# Minibinder variants against the DivIB POTRA domain

The target is the POTRA domain of cell division protein DivIB from Listeria monocytogenes serovar 1/2a.

Target sequence: SKLDKIAVSGNKQLTENEVRKESGLEIGEFVIGISNGKTEDALKKNTLIKDATVSKEGLNDVQINITEF

Starting binder: MSEFLRIRVRGWREDENGNVVTFEKAEYVDINASLEEVEKVLERLAKEGEEKAPDGFQLNVFNAPPDAKLPEEKERELEELLKKMFEKYGLF

In silico complex, binder last:
């Protein structure tokens, strides 16, 4: 399965595109190759992001929820 | 135009002052390459991630261009290889 959609919520100062960039995820990548935990770790390297959860939704979607400082 | 798998490692470490230092590298493999060749690239990049980014790294695989296609059977085999590599390197 390939990543079809990246949904972002919880962003206020960051745009959805900035969050997607920080995640390292790209549309069209192999979903099996996405680590939720490592993606959460990547997001938390941004000093504006207090917490991040990443979940796979169905076969082709990823949901990113963040909390900003 | 030729079609590839783009295999990317992206990682982080903290320096002595607590600053986050990032590292990123990608390799392109012909989309028709053998699974053995793909595995060698995955292994090389994962080991580089362990060396340069001991605090954590991502290892991701993309079609290049994004609409490039693999036969269904090869795609399934590649997915099994990725699963094995992720287990080996703790990349869940």
């Amino acid at each position: 399965s390939k990543l079809d959609k990246i949904a972002v919520s919880g962003n206020k100062q960051l745009t959805e595109n900035e969050v997607r960039k920080e995640s390292g995820l790209e549309i069209g990548e192999f979903v099996i190759g996405i680590s939720n935990g490592k993606t959460e770790d990547a997001l938390k390297k941004n000093t504006l992001i207090k917490d991040a959860t990443v979940s796979k939704e169905g076969l082709n979607d990823v949901q990113i929820n963040i909390t900003e400082f | 135009m030729s079609e590839f798998l783009r295999i990317r490692v992206r990682g982080w470490r903290e320096d002595e002052n607590g600053n986050v230092v990032t590292f990123e590298k990608a390799e392109y493999v012909d989309i028709n390459a053998s699974l053995e060749e793909v595995e060698k690239v995955l292994e090389r990049l994962a080991k580089e991630g362990e060396e340069k980014a001991p605090d954590g790294f991502q290892l991701n695989v993309f079609n290049a261009p994004p609409d490039a296609k693999l036969p269904e059977e090869k795609e399934r085999e590649l997915e099994e290889l990725l699963k094995k590599m992720f287990e080996k390197y703790g990349l869940f």

All structures and binding outcomes here are computed, and none is measured.

## Strand 3 and the C-terminus

The first variant is Asn63→Pro + Phe92→His. Binder Asn63, on strand 3, only grazes target Lys2, Gly28 and Phe30, while the binder's terminal Phe92 hydrogen-bonds through its backbone to target Ser35. The pair is predicted to improve binding, and both replacements are kept. Pro63 rests against target Gly28 and Phe30, and His92 adds a backbone bond to target Gly37. Closer packing by the proline ring or a better anchored tail could explain the gain.

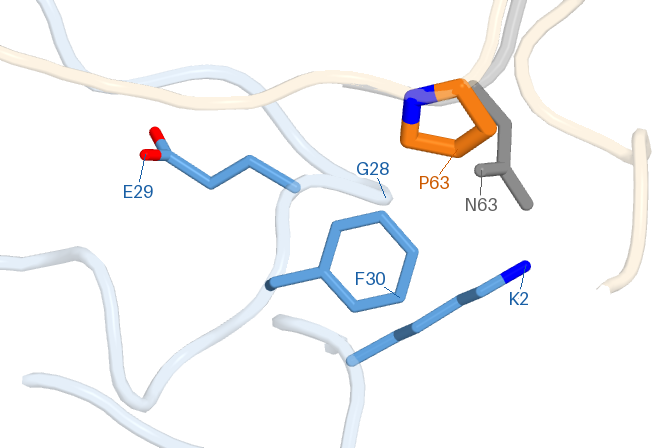
Asn63→Pro, with the old side chain gray, the new one orange, and target Lys2, Gly28, Glu29 and Phe30 blue. In every panel, a dashed line is a polar contact in that particular model; only those that persist from model to model count as bonds in the text.

## The sheet and its surroundings

Next is Leu5→Ile + Pro71→Ser + Lys83→Glu + Met85→Leu. Leu5 on strand 1 touches target Phe30, and Lys83 on helix 2 touches target Ile32. The other two have no lasting contact. Predicted affinity is about the same, so the set is dropped. Both old contacts disappear, suggesting that neither contributes much.

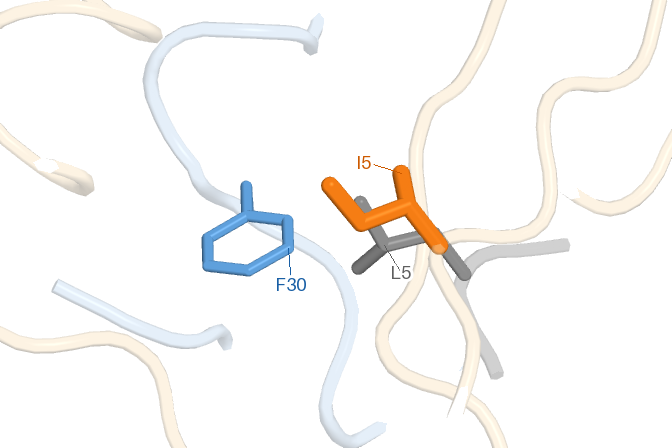
Leu5→Ile beside target Phe30.

Gln58→Ser changes a strand 3 residue that hydrogen-bonds to the backbone of target Ser23 and lies against target Lys38. The modelled interaction gets far weaker, and Gln58 stays. The binder shifts, Ser58 bonds to the backbone of target Gly33, and binder Arg8 and Arg10 lose their respective bonds to target Gly24 and Glu22. Serine is probably too short to fill this site.

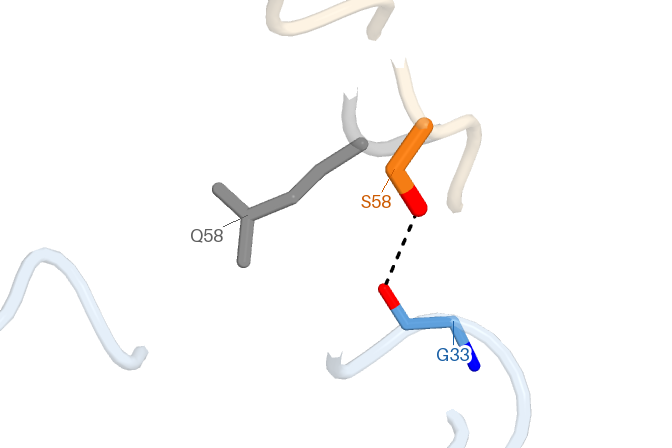
Gln58→Ser with target Gly33, the old binder overlaid on the new pose.

Glu24→Lys + Pro54→Lys + Asp67→Gly + Met85→Leu covers binder positions in strand 2, loops and helix 2, none in steady contact. It ranks level with the best design so far and is set aside. The new side chains also stay clear of the target, which may be why the added positive charge matters little.

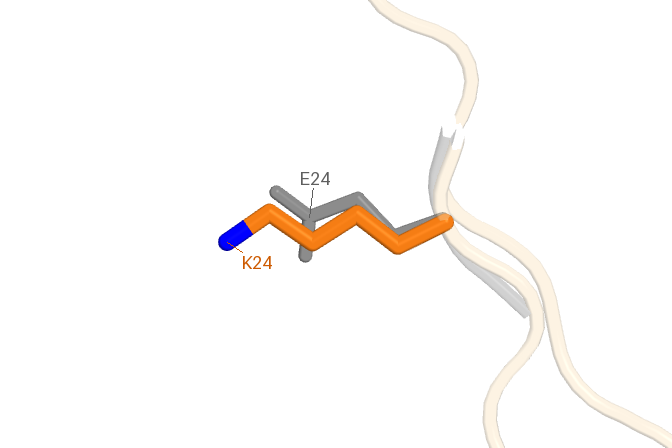
Binder Glu24→Lys, with no target residue near enough to draw.

## Strand 1 and the helices

Leu5→Ile + Pro71→Ser + Lys83→Glu + Lys84→Glu revisits the contacts of Leu5 with target Phe30 and Lys83 with target Ile32. Loop residue Pro71 and helix 2 residue Lys84 have no steady partner. Predicted binding hardly changes, and nothing is carried forward. None of the new residues engages the target, and gains and losses elsewhere appear to cancel.

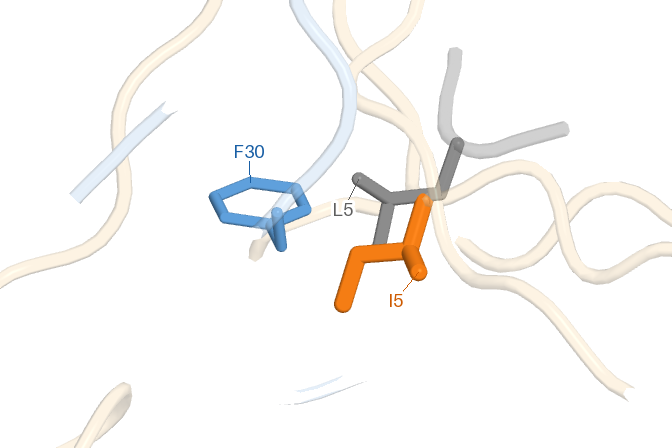
Leu5→Ile and nearby target Phe30.

Leu5→Ile + Val41→Ala + Lys83→Glu + Lys84→Glu alters the same contacting residues but leaves Pro71 alone and includes Val41, a helix 1 residue outside the interface. This variant ranks slightly better and becomes the best design so far. Glu83 lies against target Ile32, and binder Glu75 regains a salt bridge to target Lys2, although the bond to target Gly37 goes. Ala41 makes no steady contact, so the contacts do not clearly explain the small gain.

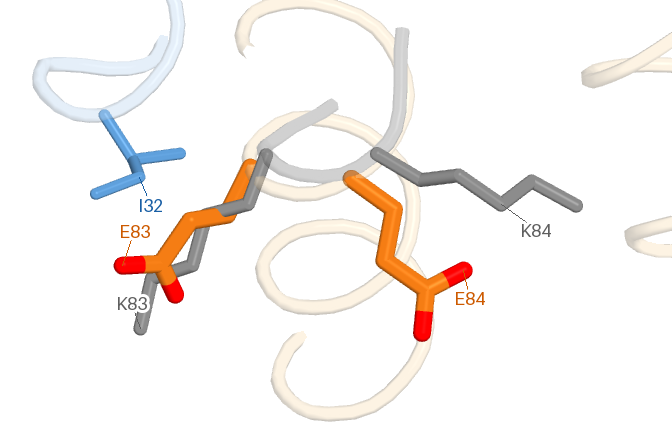
Lys83→Glu + Lys84→Glu with target Ile32.

## Strands 1 and 3 and the tail

In Arg10→His + Leu59→Arg + Val61→Lys + Phe62→Asn, the original Arg10 bonds to the backbone of target Glu22. On strand 3, Leu59 skims target Gly33, Val61 packs and pairs backbones with target Phe30, and Phe62 covers target Glu26 and Glu29. The variant ranks far worse and is discarded. The binder can no longer be placed reliably, so new contacts are unknown. Charged and polar groups may suit this hydrophobic stretch poorly, but no replacement is isolated.

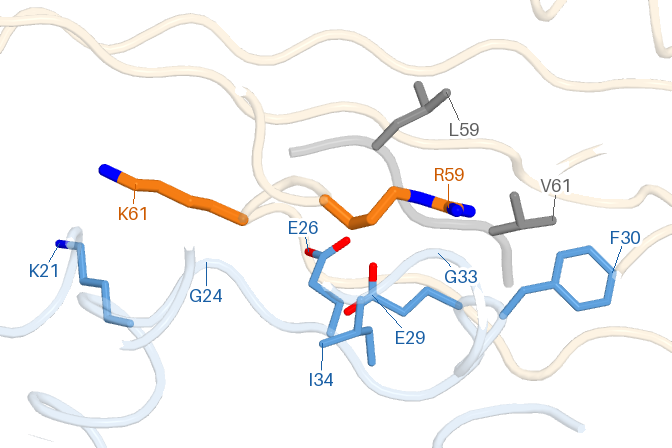
Val61→Lys + Leu59→Arg with target Lys21, Gly24, Glu26, Glu29, Phe30, Gly33 and Ile34, the old binder overlaid on the new pose.

Trp12→Phe + Leu91→Thr follows. Trp12 on strand 1 sits against target Ala42 and Lys45, and Leu91 in the tail touches target Lys38 and bonds through its backbone to target Ser35. Predicted affinity is much lower, so neither is kept. Phe12 retains its partners, but Thr91 scarcely reaches the target, and binder Arg10, Gln58 and Asn60 lose hydrogen bonds. Either smaller side chain might let the sheet settle differently.

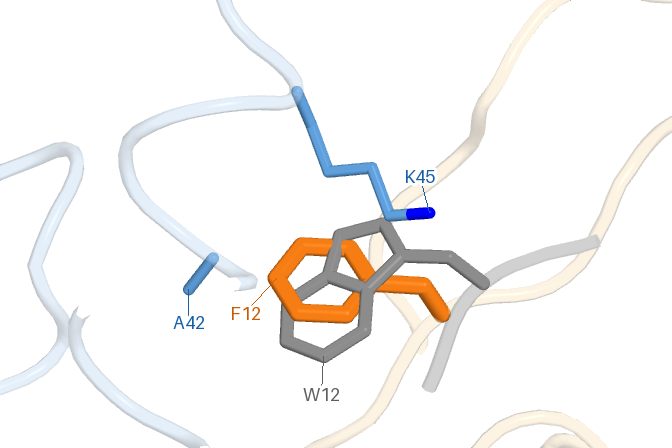
Trp12→Phe with target Ala42 and Lys45.

## Around target Gly33

Phe86→Trp enlarges a helix 2 ring that rests on target Gly33. It is predicted to be slightly helpful and joins the best design so far. Trp86 keeps the packing and adds a hydrogen bond to that glycine's backbone. Glycine leaves its backbone accessible, and the indole NH, which phenylalanine lacks, probably takes advantage of this.

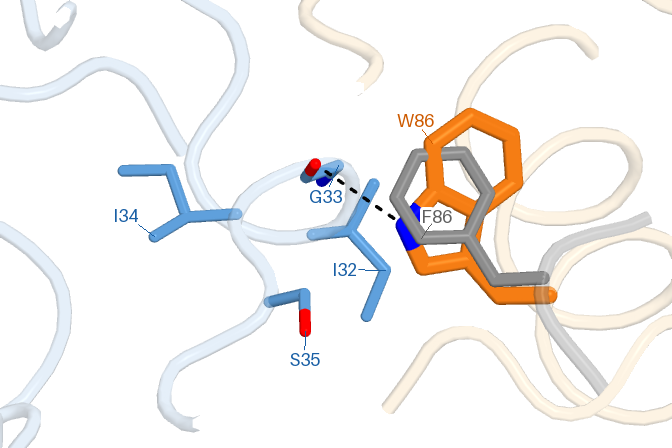
Phe86→Trp with target Ile32, Gly33, Ile34 and Ser35.

Trp12→Gln + Leu59→Tyr + Val61→Met + Trp86→Ile replaces that tryptophan along with Leu59, which grazes the same glycine, Trp12 on target Ala42 and Lys45, and Val61 on target Phe30. The set is predicted to impair binding greatly and is dropped. Gln12 loses target Ala42, Met61 loses the backbone pairing, Ile86 touches target Ile32 instead of Gly33, and Tyr59 remains marginal. Lost ring packing and lost hydrogen bonds may both contribute.

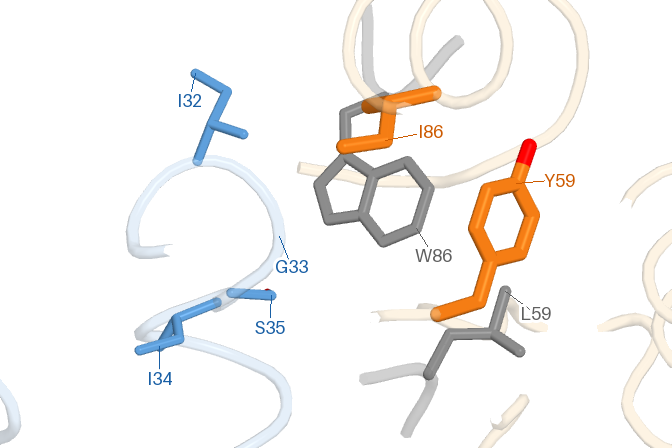
Trp86→Ile + Leu59→Tyr with target Ile32, Gly33, Ile34 and Ser35.

## Along strand 3

The next variant is Gln58→Ile + Leu59→Phe + Pro63→Leu + His92→Asn. Gln58 now bonds to target Thr39 as well as Ser23, and still touches target Lys38. Leu59 grazes target Gly33, Pro63 meets target Gly28 and Phe30, and His92 bonds to target Ser35. The combination is predicted to be harmless, but brings no gain and is not kept. Ile58 packs against target Lys38 and Thr39, Phe59 stays marginal, Leu63 retains target Phe30, and Asn92 lets go. In this setting, packing at position 58 may substitute for hydrogen bonding.

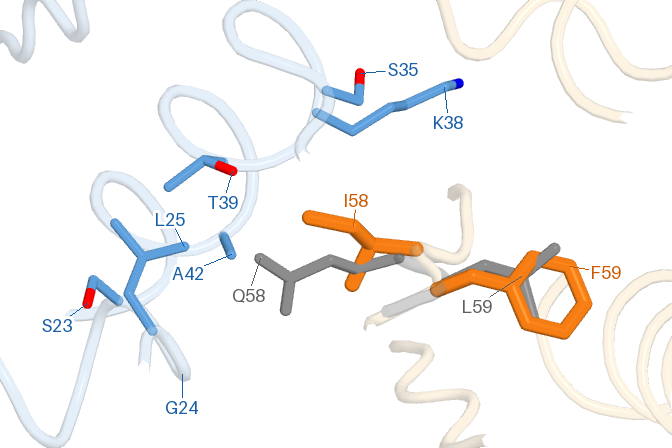
Gln58→Ile + Leu59→Phe with target Ser23, Gly24, Leu25, Ser35, Lys38, Thr39 and Ala42.

Gln58→Ile + Asn60→Gln repeats one of those replacements and lengthens Asn60, which touches and hydrogen-bonds to target Glu29. It ranks far worse and is discarded. No dependable binding arrangement emerges. Since Ile58 is tolerated in the previous variant, the longer amide at position 60 is the likelier cause, though the isoleucine may depend on its earlier companions.

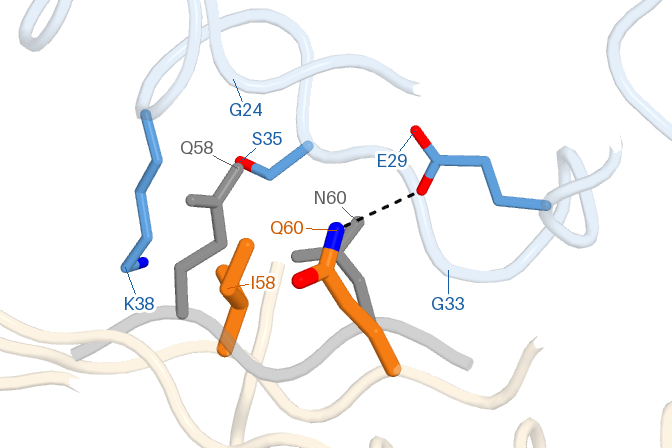
Gln58→Ile + Asn60→Gln with target Gly24, Glu29, Gly33, Ser35 and Lys38, the old binder overlaid on the new pose.

## The charged contacts

Arg8→Phe + Asp55→Glu + Phe62→Leu + Glu79→Met spans sheet and helix. Arg8 on strand 1 forms a salt bridge with target Glu26 and bonds to the backbone of target Gly24. Asp55 brushes target Lys45, and Phe62 covers target Glu26 and Glu29. Glu79 on helix 2 bonds to target Ser1 and touches target Ile32. The modelled interaction becomes much weaker, and the set is dropped. The binder shifts, placing Phe8 on target Glu29 and Met79 on target Phe30, while binder Arg10 and Gln58 lose their original hydrogen bonds. A plausible cause is that nonpolar side chains cannot replace the polar links.

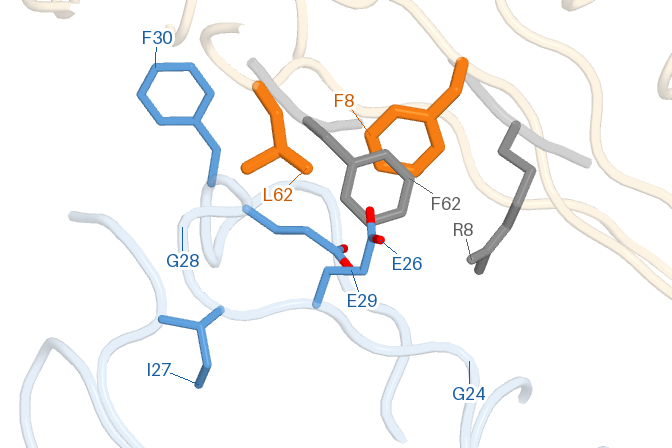
Phe62→Leu + Arg8→Phe with target Gly24, Glu26, Ile27, Gly28, Glu29 and Phe30.

Ala68→Gln + Glu75→Trp changes a loop alanine that skims target Lys2 and a helix 2 glutamate that pairs with that lysine and touches target Phe30. Predicted affinity is far lower, and neither replacement is kept. The binder's placement is too uncertain to read contacts. A lost salt bridge or added bulk could be responsible.

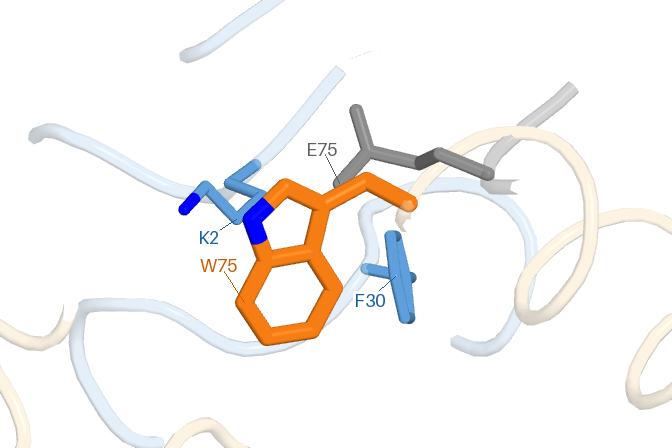
Glu75→Trp with target Lys2 and Phe30.

## The whole interface

The overall best design carries Leu5→Ile + Val41→Ala + Asn63→Pro + Lys83→Glu + Lys84→Glu + Phe86→Trp + Phe92→His. It ranks far better than the start, with a confidently predicted interface.

Final binder: MSEFIRIRVRGWREDENGNVVTFEKAEYVDINASLEEVEKALERLAKEGEEKAPDGFQLNVFPAPPDAKLPEEKERELEELLEEMWEKYGLH

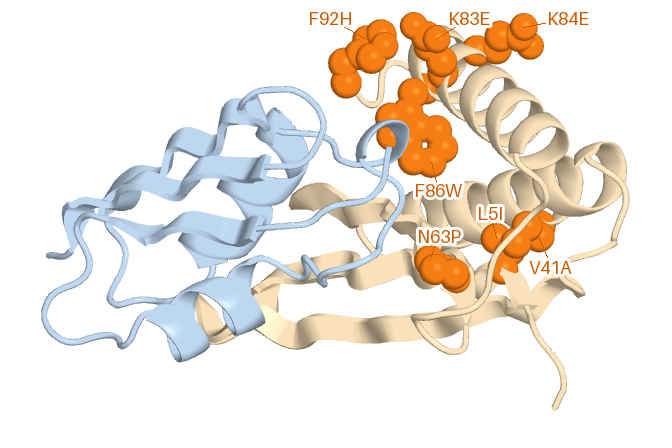
The final complex, with the target pale blue, the binder pale orange and changed side chains as orange spheres.

The predictions favor a binder that hydrogen-bonds to the target's exposed backbone and packs around target Phe30 and Ile32. On strand 1, that means long, positive Arg6, Arg8 and Arg10 facing target Glu22 to Glu26, and a large ring at position 12. On strand 3, it means glutamine at 58 (or isoleucine in some settings), a short amide at 60, and nonpolar Val61, Phe62 and Pro63. Helix 2 supplies acidic Glu75 and Glu79 for the target's N-terminal residues, Leu78 and Leu82 for packing, and Trp86 for target Gly33, while the tail's backbone holds target Ser35.

Only glutamine over serine at 58 and tryptophan over phenylalanine at 86 rest on single replacements. Less directly, the predictions argue against charges at binder positions 59 and 61, a longer side chain at 60, smaller ones at 12 and 91, and nonpolar replacements for Arg8, Glu75 or Glu79.